Mutations in an antibody Fv designed against a Streptomyces DUF3562 protein

The binder covers a surface formed by helices and a connecting loop, where hydrophobic side chains lie beside several arginines. This surface belongs to a DUF3562 domain-containing protein from Streptomyces, and the sequence used may be a single domain of it. All structures and binding changes described here are computed, not measured.

Target sequence: MHGHKAPEETERDAVLTVAERLKAVYAGRCAPEEIDAAVATAYAALRDRPVRAFIPVLVERRVRRMLKGPAN

Starting Fv: VH: QVQLVQSGAEVKKPGASVKVSCKASGYTFTGLYINWMRQAPGQGLEWMGWINANSGQPTYADKFQGRVTFTLDTSISTAYMELSRLRSDDTAVYYCARSTPDVDLLFGMDIWGQGTLVTVSS VL: DVVMTQSPLSLPVTLGQPASISCRSSQSLEDSFGDTFLHWYLQKPGQSPQLLIYEVSTRASGVPDRFSGSGSGTDFTLKISRVEAEDVGVYYCMQIYSSPLTFGQGTKLEIK

Predicted complex (target, then binder):
């Protein structure tokens, strides 16, 4: 069996793409492993979220808030 | 200018199918979602589902599962909704609308088509 | 399905007076991060709906500041501080937390 991505693999790849984009955006401000950890934490917290199409956007929203600190 | 332009009004008999087009201009079509809604005369809005304009993967509201099909032609930035086995209670204005995955808009539907009236009568 | 219940369904208002529209959901629209998946749309007579407020309280581009949204959990409110003639139309709340995405029944605002 090969050549087909499961929906979970497609979602995971989209989240990894978010992580790579954030590493570029935060280059010189955050270590790459700090960003990977934040992404993993946010992603795990969304495991029960019913609308999965939202996951990459919600991960990015959460990580940007985590990296900027508490809301003003 | 960002806009969604839909195909014109249709009159159909019960049991027929209708295919409504939704053509996007003024923005990059891929990477967003196209939602489909309908509104029966004098009634409220009803979400029918959406299609990911990048992957082509549709999601249908359960009520329409098995009767509705969403498709894309990305070469002309167009989404399609086809509703089959039409009934008189499918008479409605059908709308397409884009959802942006912009982290600030949280999938709000910021651009809507003008609507397409589909009348189903015997 | 998440049921969205609006009140009132018909809202006649005198020009220049405030208006308030309630929207209640059959379950919480908040996720574990505190994000709330509730938007408001306005459909003016003869027009397509337009995004008015997203994520409970954030006005969409071009929306005047006399419009405000508030609420949390299952209870949400849209307010117009001073109704103008152009505000006439049907207001819909919409949840985007759970599939299928669902609208409230609509509140028809009219000038009396």
């Amino acid at each position: 069996m090969h050549g087909h991505k499961a929906p979970e693999e497609t979602e995971r790849d989209a989240v990894l793409t978010v992580a790579e984009r954030l590493k570029a955006v935060y280059a010189g401000r955050c270590a790459p492993e700090e960003i990977d950890a934040a992404v993993a934490t946010a992603y795990a917290a969304l495991r029960d979220r019913p609308v999965r199409a939202f996951i990459p956007v919600l991960v990015e929203r959460r990580v940007r808030r985590m990296l900027k600190g508490p809301a003003n | 200018q960002v806009q969604l332009v839909q195909s014109g009004a249709e009159v159909k008999k019960p049991g027929a199918s209708v295919k409504v087009s939704c053509k996007a201009s003024g923005y990059t079509f891929t990477g967003l979602y196209i939602n489909w809604m309908r509104q029966a005369p004098g009634q409220g809005l009803e979400w029918m589902g959406w299609i990911n304009a990048n992957s082509g993967q549709p999601t249908y509201a359960d009520k329409f599962q098995g009767r509705v099909t969403f498709t894309l032609d990305t070469s002309i930035s167009t989404a399609y909704m086809e509703l089959s086995r039409l009934r008189s209670d499918d008479t409605a204005v059908y709308y397409c609308a884009r959802s942006t995955p912009d982290v600030d808009l949280l999938f709000g539907m910021d651009i809507w088509g003008q609507g397409t009236l589909v009348t189903v009568s015997s | 399905d998440v049921v969205m219940t609006q009140s009132p369904l018909s809202l006649p208002v005198t020009l220049g007076q405030p208006a308030s529209i309630s929207c209640r959901s059959s379950q919480s629209l908040e996720d574990s991060f505190g994000d709330t998946f509730l938007h408001w749309y306005l459909q003016k007579p003869g027009q397509s709906p337009q995004l008015l407020i997203y994520e409970v309280s954030t006005r969409a581009s071009g929306v005047p500041d006399r419009f405000s949204g508030s609420g949390s959990g299952t209870d949400f409110t849209l307010k117009i501080s001073r109704v103008e003639a152009e505000d006439v139309g049907v207001y819909y709340c919409m949840q985007i937390y759970s599939s299928p995405l669902t609208f409230g029944q609509g509140t028809k605002l009219e000038i009396k």

Numbering runs sequentially along each chain, without a standard antibody scheme. Binder residues are marked VH or VL, and unmarked residues belong to the target. Each candidate is compared with the parent sequence, meaning the best design up to that point.

Once VL D31Y is made, the binder is predicted to grip the target more loosely than the parent sequence does. VL Asp31, in CDR-L1, only grazes Arg49 and Leu58. Tyrosine adds bulk and removes a negative charge near an arginine, either of which could matter, but the candidate cannot be placed reliably on the target. It is dropped.

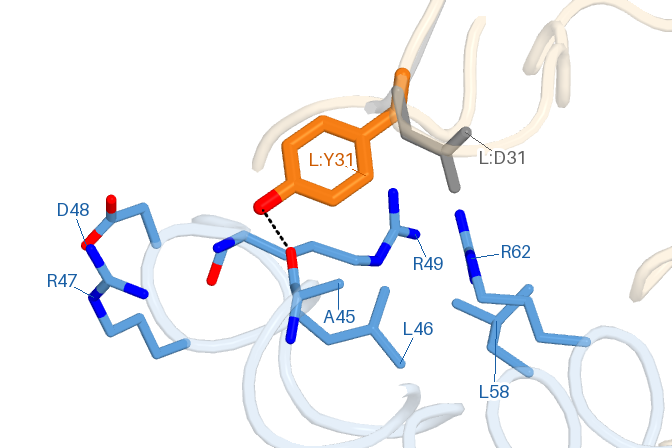
VL D31Y near Arg49 and Leu58, with the old side chain gray, the new one orange and target residues blue. Dashes in these pictures mark polar contacts in a single prediction; the text goes by what most predictions agree on, which may be fewer bonds.

Carrying VH Y33T, the binder is expected to attach less firmly, and the parent sequence stands. VH Tyr33, in CDR-H1, rests against Ala53. Threonine may be too short to reach so small a partner, although no dependable model of the complex confirms this.

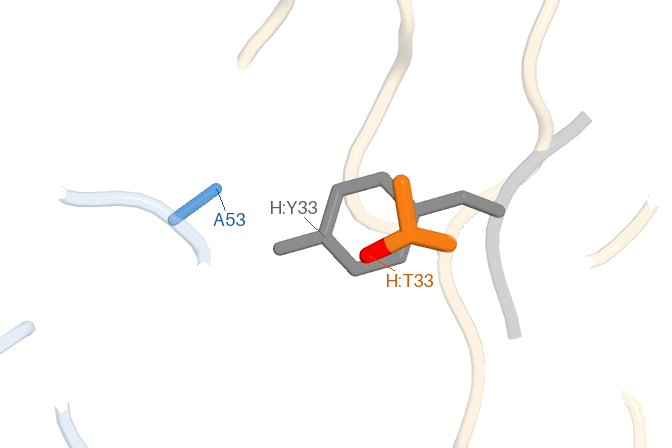
VH Y33T beside Ala53 of the target.

Should VL S99L be made, recognition of the target is predicted to improve. In CDR-L3, VL Ser99 scarcely reaches Val51, whereas leucine settles against it. A longer, nonpolar side chain probably covers this hydrophobic loop residue better. The candidate becomes the parent sequence.

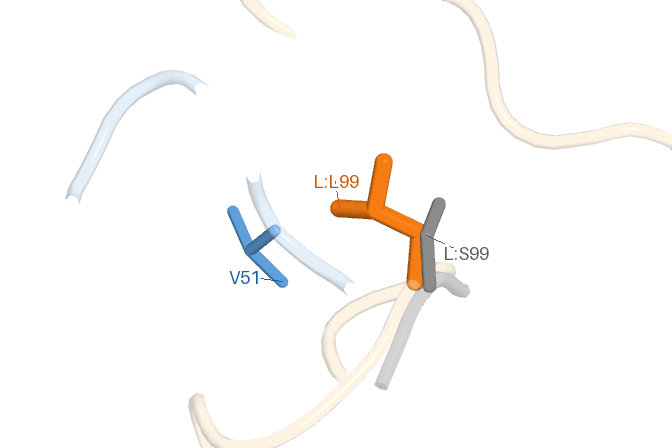
VL S99L beside Val51 of the target.

The VL L99T candidate is computed to bind less strongly than the parent sequence. Threonine keeps only a marginal contact with Val51, again suggesting that small polar side chains cover it poorly. Elsewhere, VH Tyr33 gains a hydrogen bond to the Ala53 backbone and VH Val103 loses contact with Glu60. Leucine is retained.

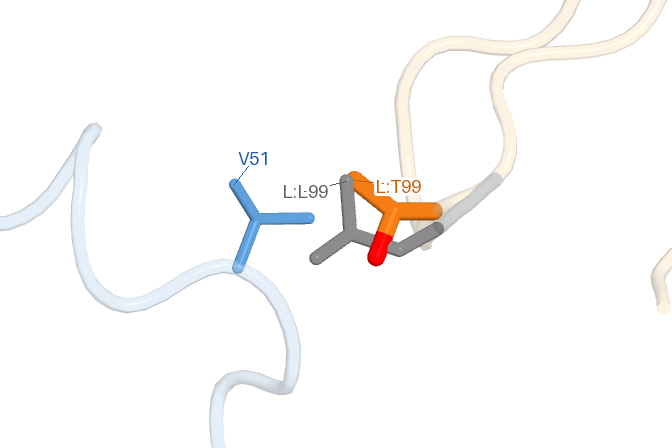
VL L99T beside Val51 of the target.

The binder is altered by VL D31A, and its modelled grip is greatly loosened. In the current parent sequence VL Asp31 forms a salt bridge with Arg49, while alanine makes no lasting contact. VL Tyr97 also loses its packing against Arg49, and a new backbone hydrogen bond from VL Ile96 to that arginine apparently fails to compensate. The charge pair seems important, and aspartate stays.

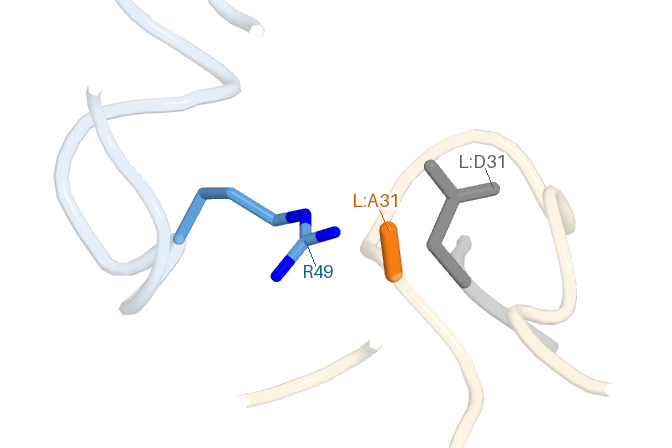
VL D31A beside Arg49 of the target.

Predicted affinity after VL F33N is reduced. VL Phe33, in CDR-L1, lies against Ala45, Leu46 and Arg62, and its backbone hydrogen-bonds to Arg65. Asparagine keeps both arginine contacts and adds a hydrogen bond to Arg62, while VL Ile96 gains a backbone hydrogen bond to Arg49. Packing against Ala45 and Leu46 is lost, however, and the mutation is not kept.

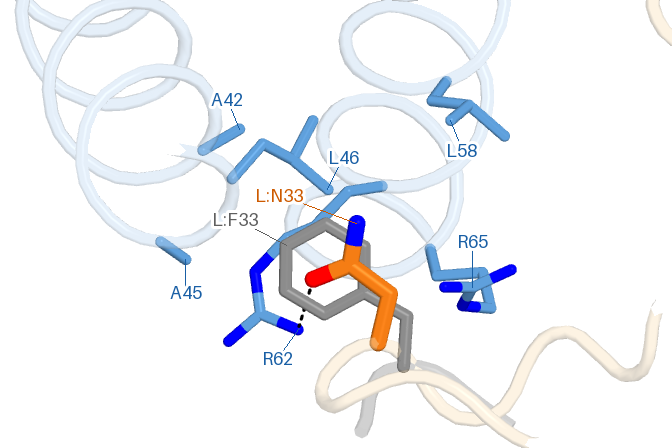
VL F33N among Ala45, Leu46, Arg62 and Arg65.

Once VH V103L/D104R/F107L and VL L99Y are made, the binder is predicted to grip far more loosely than the parent sequence. In the parent's CDR-H3, VH Val103 contacts Val57, Glu60 and Arg61, VH Asp104 brushes Arg61, and VH Phe107 covers Phe54 and Val57; in CDR-L3, VL Leu99 meets Val51. Repulsion near Arg61 and disturbed hydrophobic packing are plausible causes, but there is no reliable complex and no mutation can be singled out. None is kept.

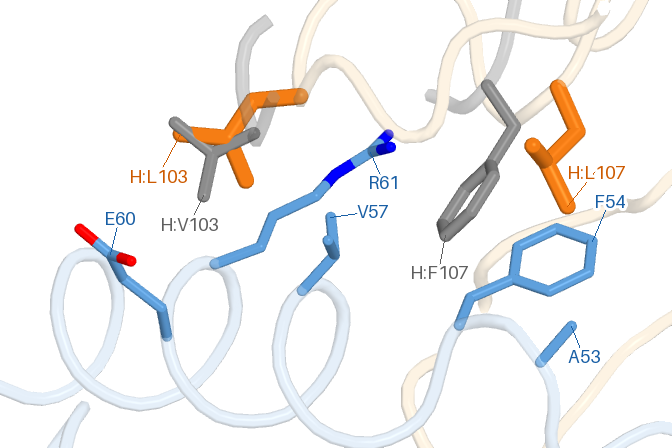
VH V103L/F107L with Phe54, Val57, Glu60 and Arg61.

Carrying VL F33Q, the binder is expected to attach about as firmly as before, so the parent sequence stays. Glutamine gives up Ala45 and Leu46, packs against and hydrogen-bonds to Arg62, and preserves the backbone bond to Arg65. An aromatic ring thus appears dispensable here. Asparagine makes the same contacts yet fares worse, a difference those contacts do not explain; glutamine's extra length may allow an easier fit.

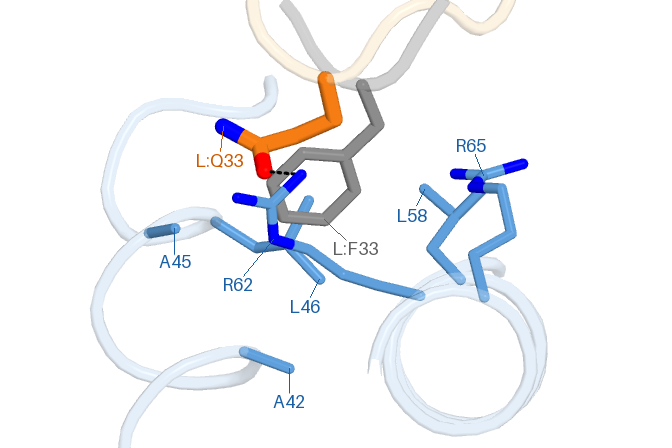
VL F33Q among Ala45, Leu46, Arg62 and Arg65.

Should VL Y97L be made, recognition is predicted to deteriorate. VL Tyr97, in CDR-L3, lies against Arg49 and Pro50, but leucine only skims these and Val51. VH Val103 also stops packing against Arg61. A broad, flat ring probably suits the target's loop better than a branched chain does, and tyrosine is retained.

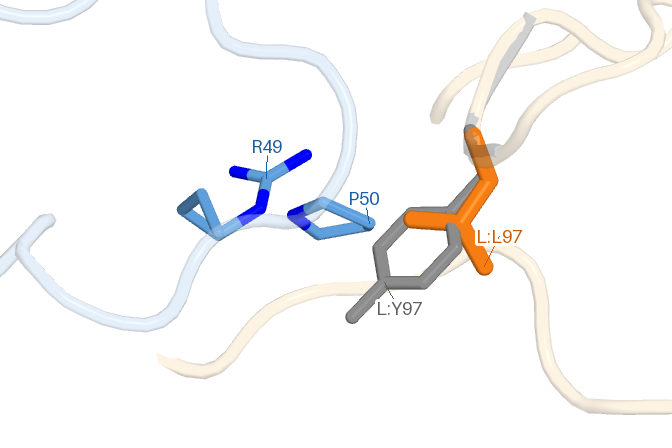
VL Y97L beside Arg49 and Pro50.

The candidate with VH F107V and VL D31Q/F37E/L99F is computed to bind far less strongly than the parent sequence and is discarded. It neutralizes the salt-bridge partner of Arg49, shrinks the side chain covering Phe54 and Val57, and enlarges the one at Val51. It also puts a charge in place of VL Phe37, a CDR-L1 residue lying against Arg49, Phe54 and Leu58. Any of these could contribute, and the binding mode is uncertain.

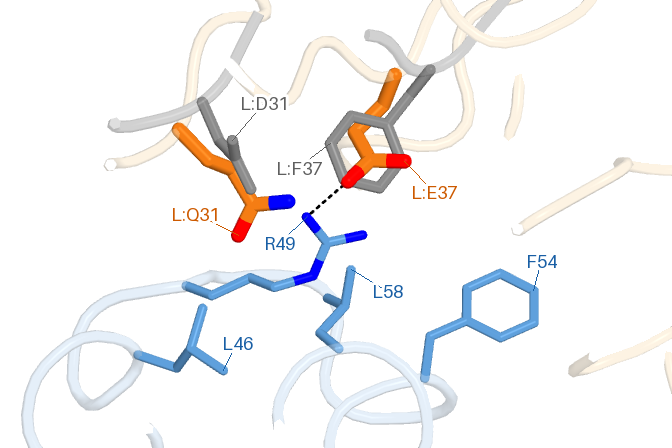
VL D31Q/F37E with Leu46, Arg49, Phe54 and Leu58.

The binder is altered by VH L106Y and VL E55G/Y97Q/L99I, which greatly loosens its modelled grip. In the parent sequence, VH Leu106 rests on Arg61 while VL Glu55, in CDR-L2, forms a salt bridge with it. VL Tyr97 and VL Leu99 cover the loop from Arg49 to Val51. Both regions may suffer, but no trustworthy complex is available to show how, and the candidate is set aside.

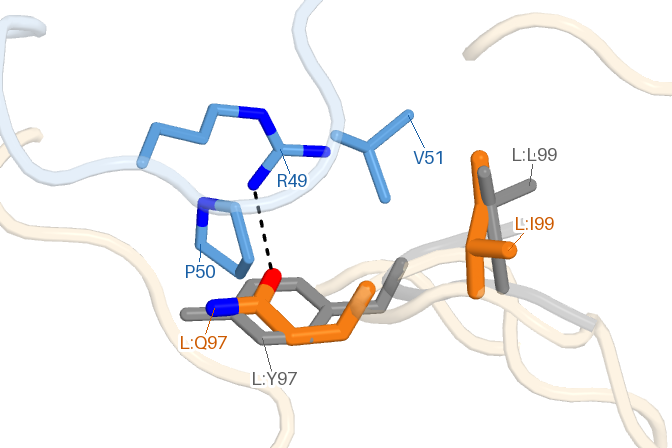
VL Y97Q/L99I along Arg49, Pro50 and Val51.

Predicted affinity after VH V103R and VL D31Y/F37D/E55Q is sharply reduced. Acidic partners of Arg49 and Arg61 disappear, an arginine replaces the valine lying against Arg61, and an aspartate replaces the ring against Phe54 and Leu58. Charge matching and hydrophobic cover probably both worsen, though the new contacts cannot be established. The parent sequence stands.

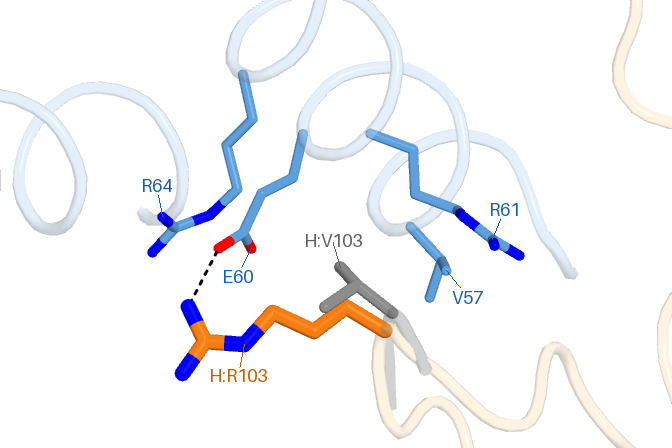
VH V103R with Val57, Glu60, Arg61 and Arg64.

Once VH D104S and VL D31R/F37H/Y97F are made, the binder is expected to grip far more loosely than the parent sequence. An acid near Arg61 is removed, the salt-bridge partner of Arg49 becomes positive, the ring against Phe54 becomes smaller and more polar, and the ring against Pro50 loses its hydroxyl. Repulsion from Arg49 is a reasonable suspect, but it is not tested alone and the candidate has no well-defined placement. These mutations are dropped.

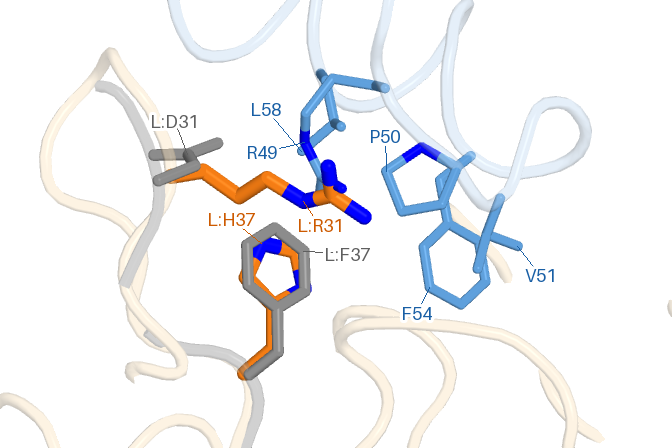
VL D31R/F37H overlaid on the parent's pose, with Arg49, Phe54 and Leu58.

Carrying VL L101F, the binder is predicted to attach more firmly. VL Leu101, in CDR-L3, has no persistent target contact, whereas phenylalanine reaches both Val51 and Phe54. VH Trp50 and VL Leu99 cease to pack against Val51, so the larger ring seems to take over that role while adding cover for Phe54. This candidate becomes the parent sequence.

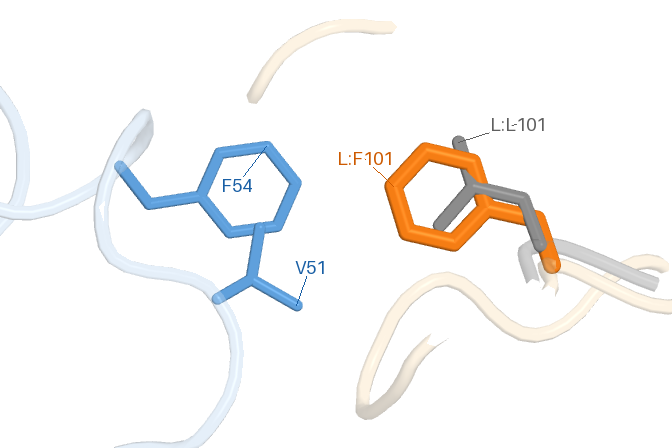
VL L101F beside Val51 and Phe54.

Should VH L32S/G108A and VL S32N/S98T be made, recognition is predicted to improve. VL Asn32, in CDR-L1, hydrogen-bonds to the Ala45 backbone, where the shorter serine has no stable contact. VL Thr98 rests on Pro50 just as serine does, and neither VH position steadily touches the target before or after. The new hydrogen bond may help, but the gain can be assigned only to the whole set, which is kept.

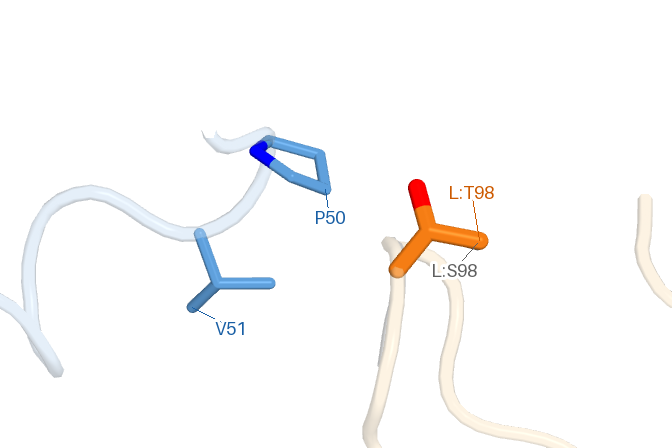
VL S98T beside Pro50 and Val51.

The best design overall carries VH L32S/G108A and VL S32N/S98T/S99L/L101F. It is predicted to bind far better than the starting Fv, and its interface is modelled with confidence.

Final Fv: VH: QVQLVQSGAEVKKPGASVKVSCKASGYTFTGSYINWMRQAPGQGLEWMGWINANSGQPTYADKFQGRVTFTLDTSISTAYMELSRLRSDDTAVYYCARSTPDVDLLFAMDIWGQGTLVTVSS VL: DVVMTQSPLSLPVTLGQPASISCRSSQSLEDNFGDTFLHWYLQKPGQSPQLLIYEVSTRASGVPDRFSGSGSGTDFTLKISRVEAEDVGVYYCMQIYTLPFTFGQGTKLEIK

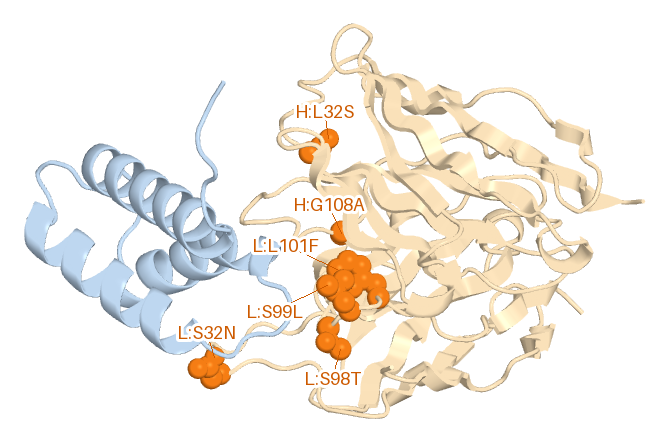
The final complex, with the target pale blue, the binder pale orange and side chains that differ from the start as orange spheres.

The predictions favor a hydrophobic, largely aromatic center flanked by acids that meet the target's arginines. VH Trp50, VH Phe107, VL Phe37, VL Ile96 and VL Phe101 surround Phe54, while VL Asp31 pairs with Arg49, VL Asp35 with Arg61 and Arg65, and VL Glu55 with Arg61. VH Val103 and VH Leu106 add nonpolar packing against Arg61. Of these positions, only VL 31 and VL 101 are varied alone, so the needs of the others are less certain.

Elsewhere, the predictions favor tyrosine at VH 33 and VL 97, large nonpolar side chains near Val51, phenylalanine or glutamine over asparagine at VL 33, and possibly asparagine at VL 32. They disfavor removing the acid at VL 31, shrinking the side chains that cover Pro50, Val51 and Ala53, and replacing several central contact residues at once.